Reading an antibody interface on a Tsukamurella protein

An aspartate stands out on this target, the first of an adjacent pair in a loop beside a group of strands. The target is a DUF7264 domain-containing protein from Tsukamurella, possibly just one domain of it, and our binder is an antibody Fv. Every structure here is a model, so take each effect on binding as a prediction, not a measurement.

The target is: MSSPLGGGATLLTHRPVKAVIEVYPGQDMEFFLEVPAGGDPWPAGTSAELRFYASAADDAAVLATVMLEVPATGEHIYGRMESADLANLPDRAVFAVYASLPTAPTTDYLIVTGVTKPGKRG

The starting VH and VL are: VH: QVQLVESGGGVVQPGRSLRLSCAASGFTSSFIFMHWVRQAPGKGLEWVAVIINVGDGKSYIESVKGRFTISRDNSKNTLYLQMNSLRVEDTAVYYCALDRNKIFPTMSNWGQGTLVTVSS VL: DVVMTQSPLSLAVTLGQPASISCRSTQSLELFEGVTVLNWFQQRPGQSPRRLIYKVSDRSSGVPDRFSGSESGTDFTLKISRVEAEDVGLYYCMQGLTLQPTFGQGTKVEIK

Structure prediction before any mutation:
């Protein structure tokens, strides 16, 4: 099974990757998704965002949106969230990462889903 | 309000092809999951296919693999099912369904269905 | 393969009395903690299906509160607290966890 960021849709059976974001008090968070070696990069002009929702309900309220960086080479998706903004999220906020391809209209993919949880302190 | 309208059903002989369409309207955002579900006369619901992303994430029930192709045209908010090499057992009402939930499939909205009859 | 098994397959209920439909999954339907992807649908005679409940217990808009859903492990229950004439029809559970969603066999609810 190729990674959620991997090559084309030849497998056709993939679901979004399930993930957890651990939130540590006072720490910024970096979000980094690499295209695996040998995978196809994102097309030039692809945009991406990370959204946090209040719950997994239909039409759940959006708590935050982080615009993610996709370099022109398409090698990864990257974003950063300040610790102050992270502190505003409830425990177990639901998140999703979307990629939008530069078609007319844009083509949207849900590539990662999961929840936040408090990080363990050392 | 979201409306789903299927079309393209009809009566055909085994081995022939049909193309189903499902036009979605009454909304302002794109849908992540769109499905075809069928119901043979007097039988239960059977999931047939899903398209998760535009052209990339597709899955099919085993009995239709290699014969049916799901696709979508986001510029028209239309879902398609190309059905080739039709068999008598493909006879059913075909529904399209989609999800207002953007995280996992729930089939929140359904069309009225279009009847496909395969008989000699 | 995730197999969904409903019981009973047919249920005759007196108007105003409760009804209960069970659905069992061959595996956990938890997508991630706190989110279990089990759905219930109603199909009235001659109509297309409509979603009643998703995520085990969340009612769709416009669904009366006499419908409720619950879980215990891989066992799921749809309850109708007081059956009304309009509740006649077929009821299906569906798992949305895998890339191949699957339905239970259906339960026919009728008034006796």
């Amino acid at each position: 099974m190729s990674s959620p960021l991997g090559g084309g849709a030849t497998l056709l059976t993939h679901r979004p990757v399930k993930a957890v974001i651990e939130v540590y008090p006072g720490q910024d968070m970096e979000f980094f998704l690499e295209v695996p070696a040998g995978g196809d990069p994102w097309p030039a002009g692809t945009s991406a965002e990370l959204r946090f929702y209040a719950s997994a309900a239909d039409d759940a309220a959006v708590l935050a949106t982080v615009m993610l960086e996709v370099p022109a080479t398409g090698e990864h998706i990257y974003g950063r969230m300040e610790s102050a903004d992270l502190a505003n999220l409830p425990d177990r906020a639901v998140f999703a990462v979307y990629a939008s391809l530069p078609t007319a209209p844009t083509t949207d993919y849900l590539i990662v889903t999961g929840v936040t949880k408090p990080g363990k302190r050392g | 309000q979201v409306q789903l309208v299927e079309s393209g059903g009809g009566v055909v002989q085994p081995g022939r092809s049909l193309r189903l369409s499902c036009a979605a309207s009454g909304f302002t955002s794109s849908f992540i999951f769109m499905h075809w579900v069928r119901q043979a006369p007097g039988k239960g619901l059977e999931w047939v296919a899903v398209i998760i992303n535009v052209g990339d994430g597709k899955s099919y029930i085993e009995s239709v693999k290699g014969r049916f192709t799901i696709s979508r045209d986001n510029s028209k908010n239309t879902l398609y099912l190309q059905m080739n090499s039709l068999r008598v057992e493909d006879t059913a009402v075909y529904y399209c369904a989609l999800d207002r939930n953007k995280i996992f499939p729930t089939m929140s909205n359904w069309g009225q269905g279009t009847l496909v009859t395969v008989s000699s | 393969d995730v197999v969904m098994t409903q019981s009973p397959l047919s249920l005759a209920v007196t108007l105003g009395q409760p009804a209960s439909i069970s659905c069992r999954s061959t595996q956990s339907l938890e997508l991630f903690e706190g989110v279990t992807v089990l759905n219930w649908f109603q199909q009235r005679p001659g109509q297309s299906p409509r979603r009643l409940i998703y995520k085990v217990s969340d009612r769709s808009s416009g669904v009366p509160d006499r419908f409720s859903g619950s879980e215990s492990g891989t066992d799921f229950t749809l309850k109708i607290s007081r059956v009304e004439a309009e509740d006649v029809g077929l009821y299906y559970c569906m798992q949305g966890l895998t890339l191949q969603p699957t339905f239970g066999q259906g339960t026919k609810v009728e008034i006796k």

Numbering runs sequentially along each chain. Our aspartate, target D58, forms salt bridges with VH R100 and VL R51. Nearby, VH I103 and VL F32 rest against target V94. We compare each candidate with the template, the best design so far.

We begin with VH D56R + VL T98V, which in silico should not alter affinity. VH D56 only grazes target Y109, and the arginine finds no lasting partner. In CDR-L3, the valine leans on target R15 more than the threonine does. VH N53 gains a hydrogen bond to target D108 and VL E33 a salt bridge to target K117, but we keep the template.

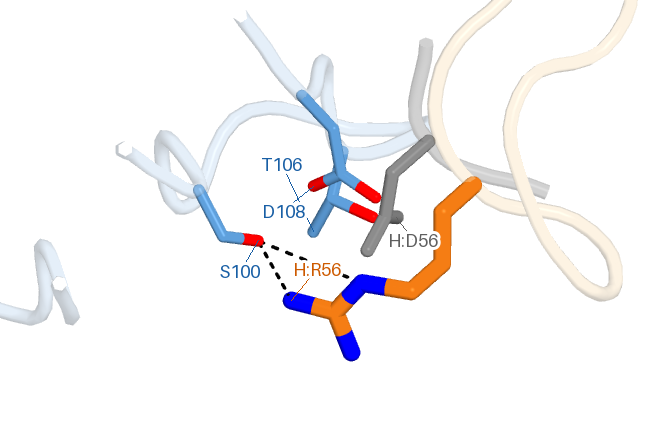
VH D56R near target S100, T106 and D108, with the old side chain gray, the new one orange and target residues blue. Each close-up shows one of several predicted models, with close polar atoms joined by dashes; the discussion ignores those that don't recur across predictions.

Next is VH R100I + VL F32N + V35S, and honestly, the model makes it look like a large step backward. In the template, VH R100 pairs with target D58 and D59, VL F32 lies against target K18, V94, G114 and V115, and VL V35 touches target A56. The candidate cannot be placed reliably. Losing both charge pairing and nonpolar cover is a plausible cause, though we cannot divide the blame.

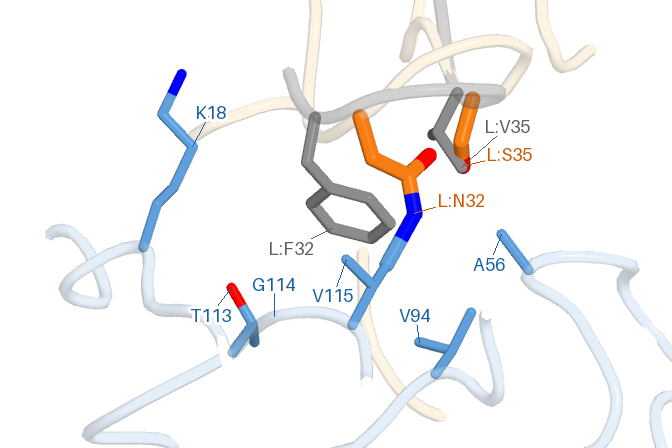
VL F32N + V35S with target K18, A56, V94, T113, G114 and V115.

With VH S59F + P105R + VL F32S, predicted binding deteriorates. Neither VH position holds the target in the template, while serine is too small and polar to cover the strands as VL F32 does. That makes it the natural suspect, but the model offers no dependable pose to check.

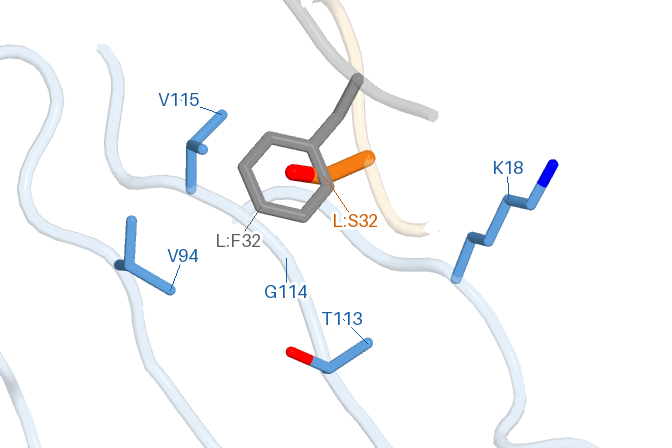
VL F32S with target K18, V94, T113, G114 and V115.

VH G57A + I103Y + VL Y54E is expected to weaken the complex greatly. VH G57 has no regular partner, but VH I103 fits against target A56, V94 and T113, and VL Y54 hydrogen-bonds to the backbone of target D58. The new arrangement is uncertain. Tyrosine may crowd the isoleucine's site, and glutamate would bring negative charge to an acidic loop.

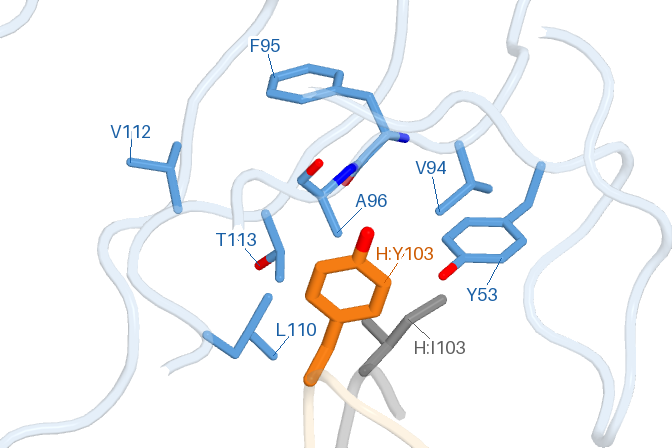
VH I103Y, overlaid on the template's pose, near target Y53, V94, A96 and T113.

How does VH I103Y + S108L compare with the template? It is predicted to be far weaker, again without a trustworthy pose. VH S108 only brushes target D58. Both candidates carrying VH I103Y fare badly, which suggests that this spot prefers a compact aliphatic side chain, although neither tests it alone.

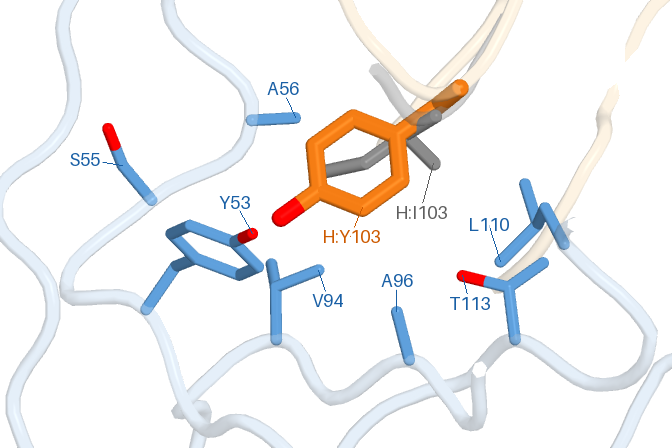
VH I103Y with target Y53, A56, V94, L110 and T113.

In silico, VH V54P + P105A + VL E33P should lower affinity. VH V54 skims target Y109 and VH P105 has no firm contact, but VL E33 forms a salt bridge with target R92. Proline cannot supply that charge, and adding or removing prolines may reshape the loops. With the pose unresolved, both explanations remain guesses.

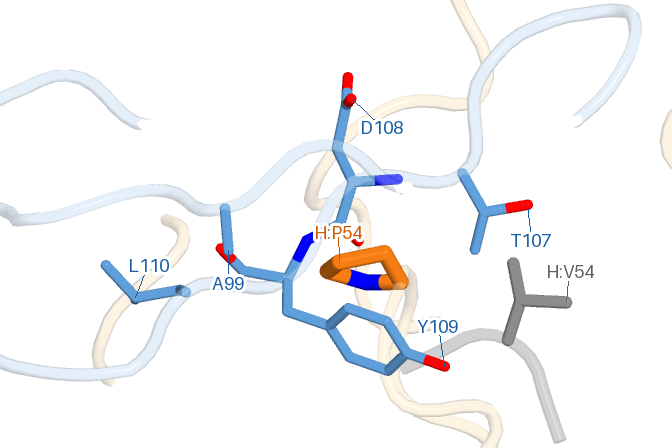
VH V54P, overlaid on the template's pose, near target T107, D108, Y109 and L110.

VH S59Q alone looks like a wash in the model. The binder shifts, but neither serine nor the longer glutamine holds the target from this CDR-H2 position. The template stays.

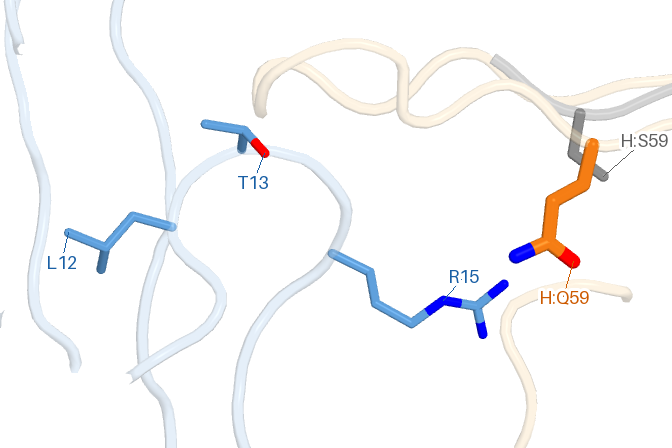
VH S59Q with target L12, T13 and R15.

For VH D56E + VL L31D + F32L, computed binding falls. VH D56 and VL L31 make only glancing contact, with target Y109 and K18 respectively, and the candidate has no settled pose. Leucine keeps VL position 32 nonpolar but may not replace a broad, flat ring. The accompanying mutations could also be responsible.

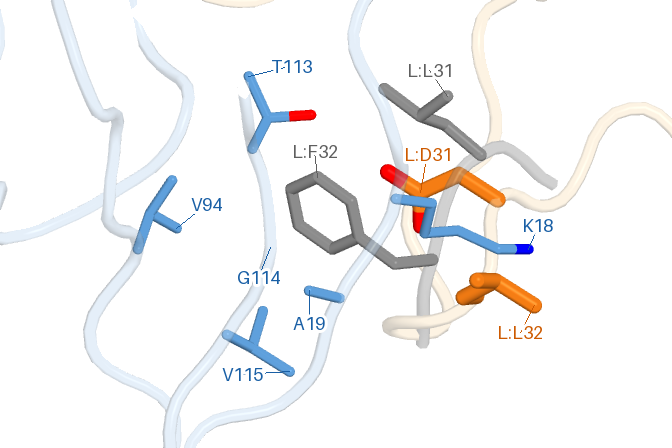
VL F32L + L31D, overlaid on the template's pose, near target K18, V94 and V115.

VH G55Q is expected to leave the complex about as strong as before. Neither glycine nor glutamine engages the target steadily, so this CDR-H2 position seems to tolerate a side chain without profiting from this one.

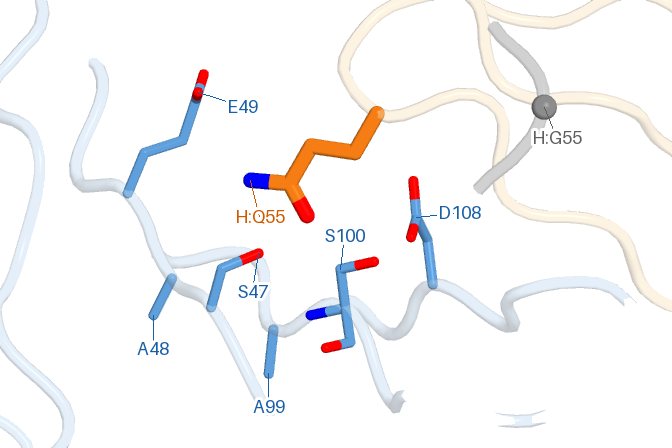
VH G55Q near target S47, E49, A99 and S100, with the old binder overlaid on the new pose.

Set against the template, VH N53F + G55F + VL Q100L is predicted to be stronger. The binder moves. VH position 53 loses its faint contact with target D108, Y109 and L110, while the backbone of VH F55 now hydrogen-bonds to target T106. VL position 100 has no stable contact before or after. Elsewhere, VL Q27 hydrogen-bonds to target R15, and VL L31 and L97 settle against target P16 and R15 respectively, though VH N101 loses its hydrogen bond to target D58. The gain may come from this reseating. All three mutations enter the template.

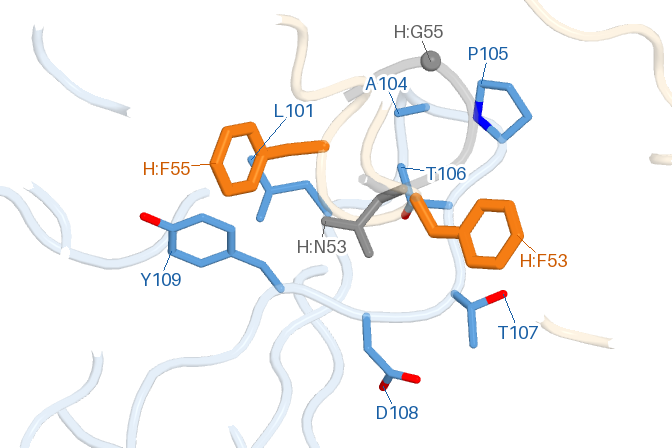
VH G55F + N53F near target P105, T106, D108 and Y109, with the old binder overlaid on the new pose.

In silico, VH F53Q + V54Q + VL F32E should lower affinity sharply. The VH positions have little direct contact, whereas VL F32 now covers target T113 as well as K18, V94, G114 and V115. No reliable pose emerges. Glutamate might pair with the lysine, but probably suits the valines poorly.

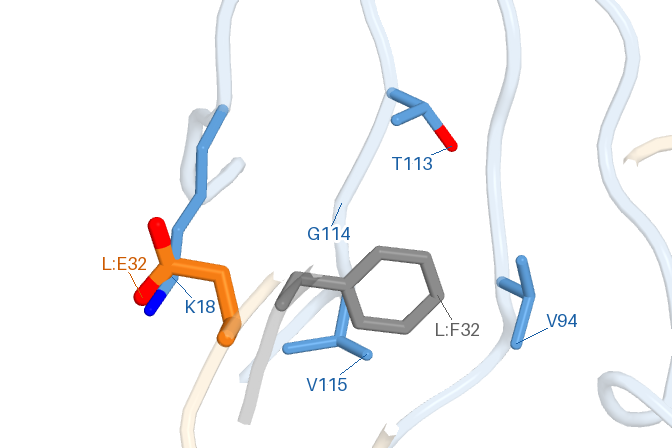
VL F32E, overlaid on the template's pose, with target K18, V94, T113, G114 and V115.

VL L97F + T98V, honestly, looks like a draw by prediction. Phenylalanine rests on target R15 just as leucine does, and VL position 98 trades a light touch on R15 for one on target H14. Extra bulk apparently adds little here, so neither mutation is kept.

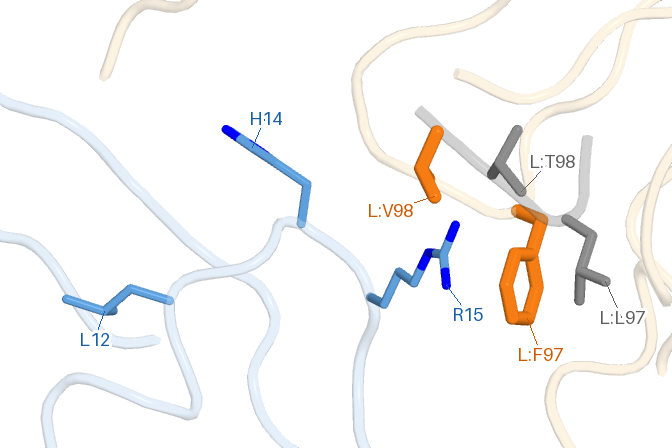
VL L97F + T98V with target L12, H14 and R15.

With VL L100N, modeled binding deteriorates. Neither side chain contacts the target consistently, yet the hydrogen bond from VL Q27 to target R15 disappears. Since this mutation comes alone, we can infer that leucine serves better than asparagine, perhaps by supporting the neighboring VL loops.

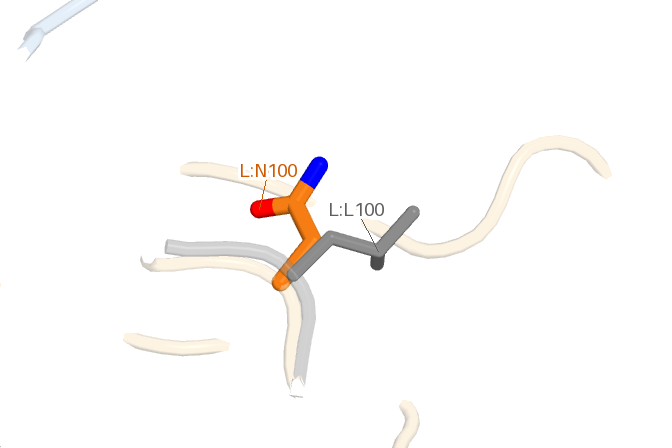
VL L100N, with the old binder overlaid on the new pose and no target residue close enough to draw.

VH S29F + VL V37A is expected to strengthen the complex greatly. Neither position, each in its chain's first CDR, has a steady target contact before or after. Instead, VH F31 comes to lie against target R51, V62 and T65. The mutations may reposition a loop so that an existing ring reaches the target, but we cannot credit either separately. Both join the template.

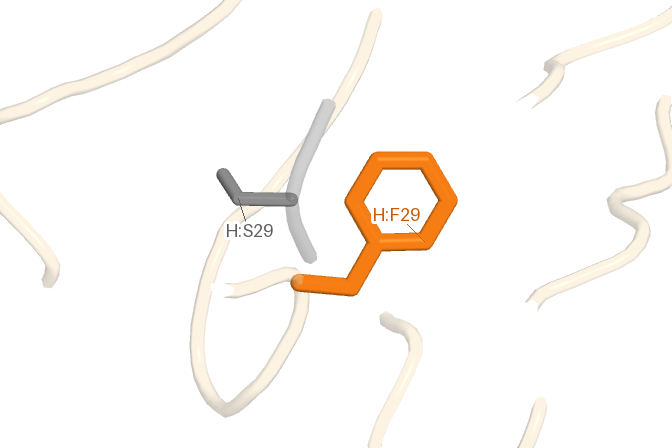
VH S29F, with no target residue close enough to draw.

VH I32H, against that template, is predicted to be stronger. The isoleucine, which touches target L110 in the starting design, has no persistent contact by now, and neither does the histidine. VH V54 gains contact with target Y98, while VH F31 lets go of target T65. The effect seems indirect, and the contacts do not fully explain it. We keep the mutation.

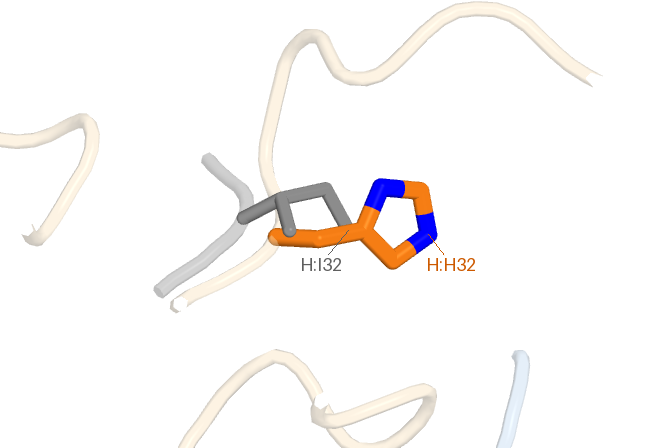
VH I32H, with no target residue close enough to draw.

That gives our best design, carrying VH S29F + I32H + N53F + G55F and VL V37A + Q100L. It is predicted to bind far better than the start, and its interface is modeled with confidence.

Its sequence is: VH: QVQLVESGGGVVQPGRSLRLSCAASGFTFSFHFMHWVRQAPGKGLEWVAVIIFVFDGKSYIESVKGRFTISRDNSKNTLYLQMNSLRVEDTAVYYCALDRNKIFPTMSNWGQGTLVTVSS VL: DVVMTQSPLSLAVTLGQPASISCRSTQSLELFEGVTALNWFQQRPGQSPRRLIYKVSDRSSGVPDRFSGSESGTDFTLKISRVEAEDVGLYYCMQGLTLLPTFGQGTKVEIK

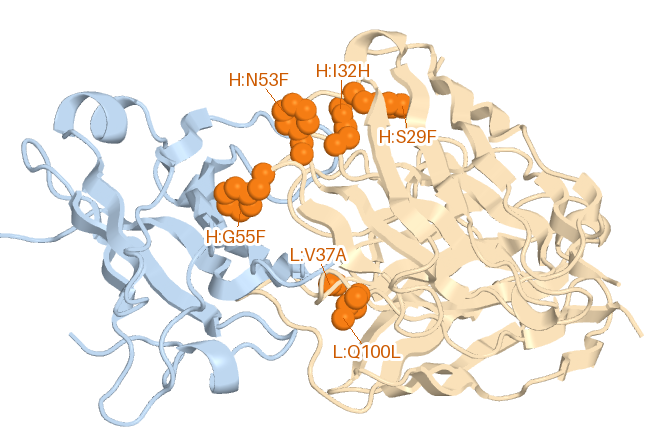
The final complex, with the target pale blue, the binder pale orange and side chains that differ from the start as orange spheres.

So what does this target want? At its acidic loop, the predictions favor positive charge and hydrogen-bond donors: VL R51 pairs with target D58, VH R100 with target D59, and VL Y54 binds the loop's backbone. On the strands, they favor an aromatic ring at VL F32, over target V94 and V115, and a compact aliphatic side chain at VH I103, against target Y53 and A56.

The final model also puts nonpolar VH side chains across the strands. VH F31 meets target R51 and V62, VH F33 and V54 meet target Y98, and VH F55 spreads over target S47 to E49, M67 and Y98 to S100. In CDR-L3, VL L97 lies on target R15 and P16, and VL L100 now reaches target H14.

The predictions argue against replacing VL F32, putting tyrosine at VH 103, removing the positive charge facing the acidic loop or making that surface acidic, though each warning rests on combined mutations. Single mutations favor histidine over isoleucine at VH 32 and leucine over asparagine at VL 100, so look also at residues that may position the loops.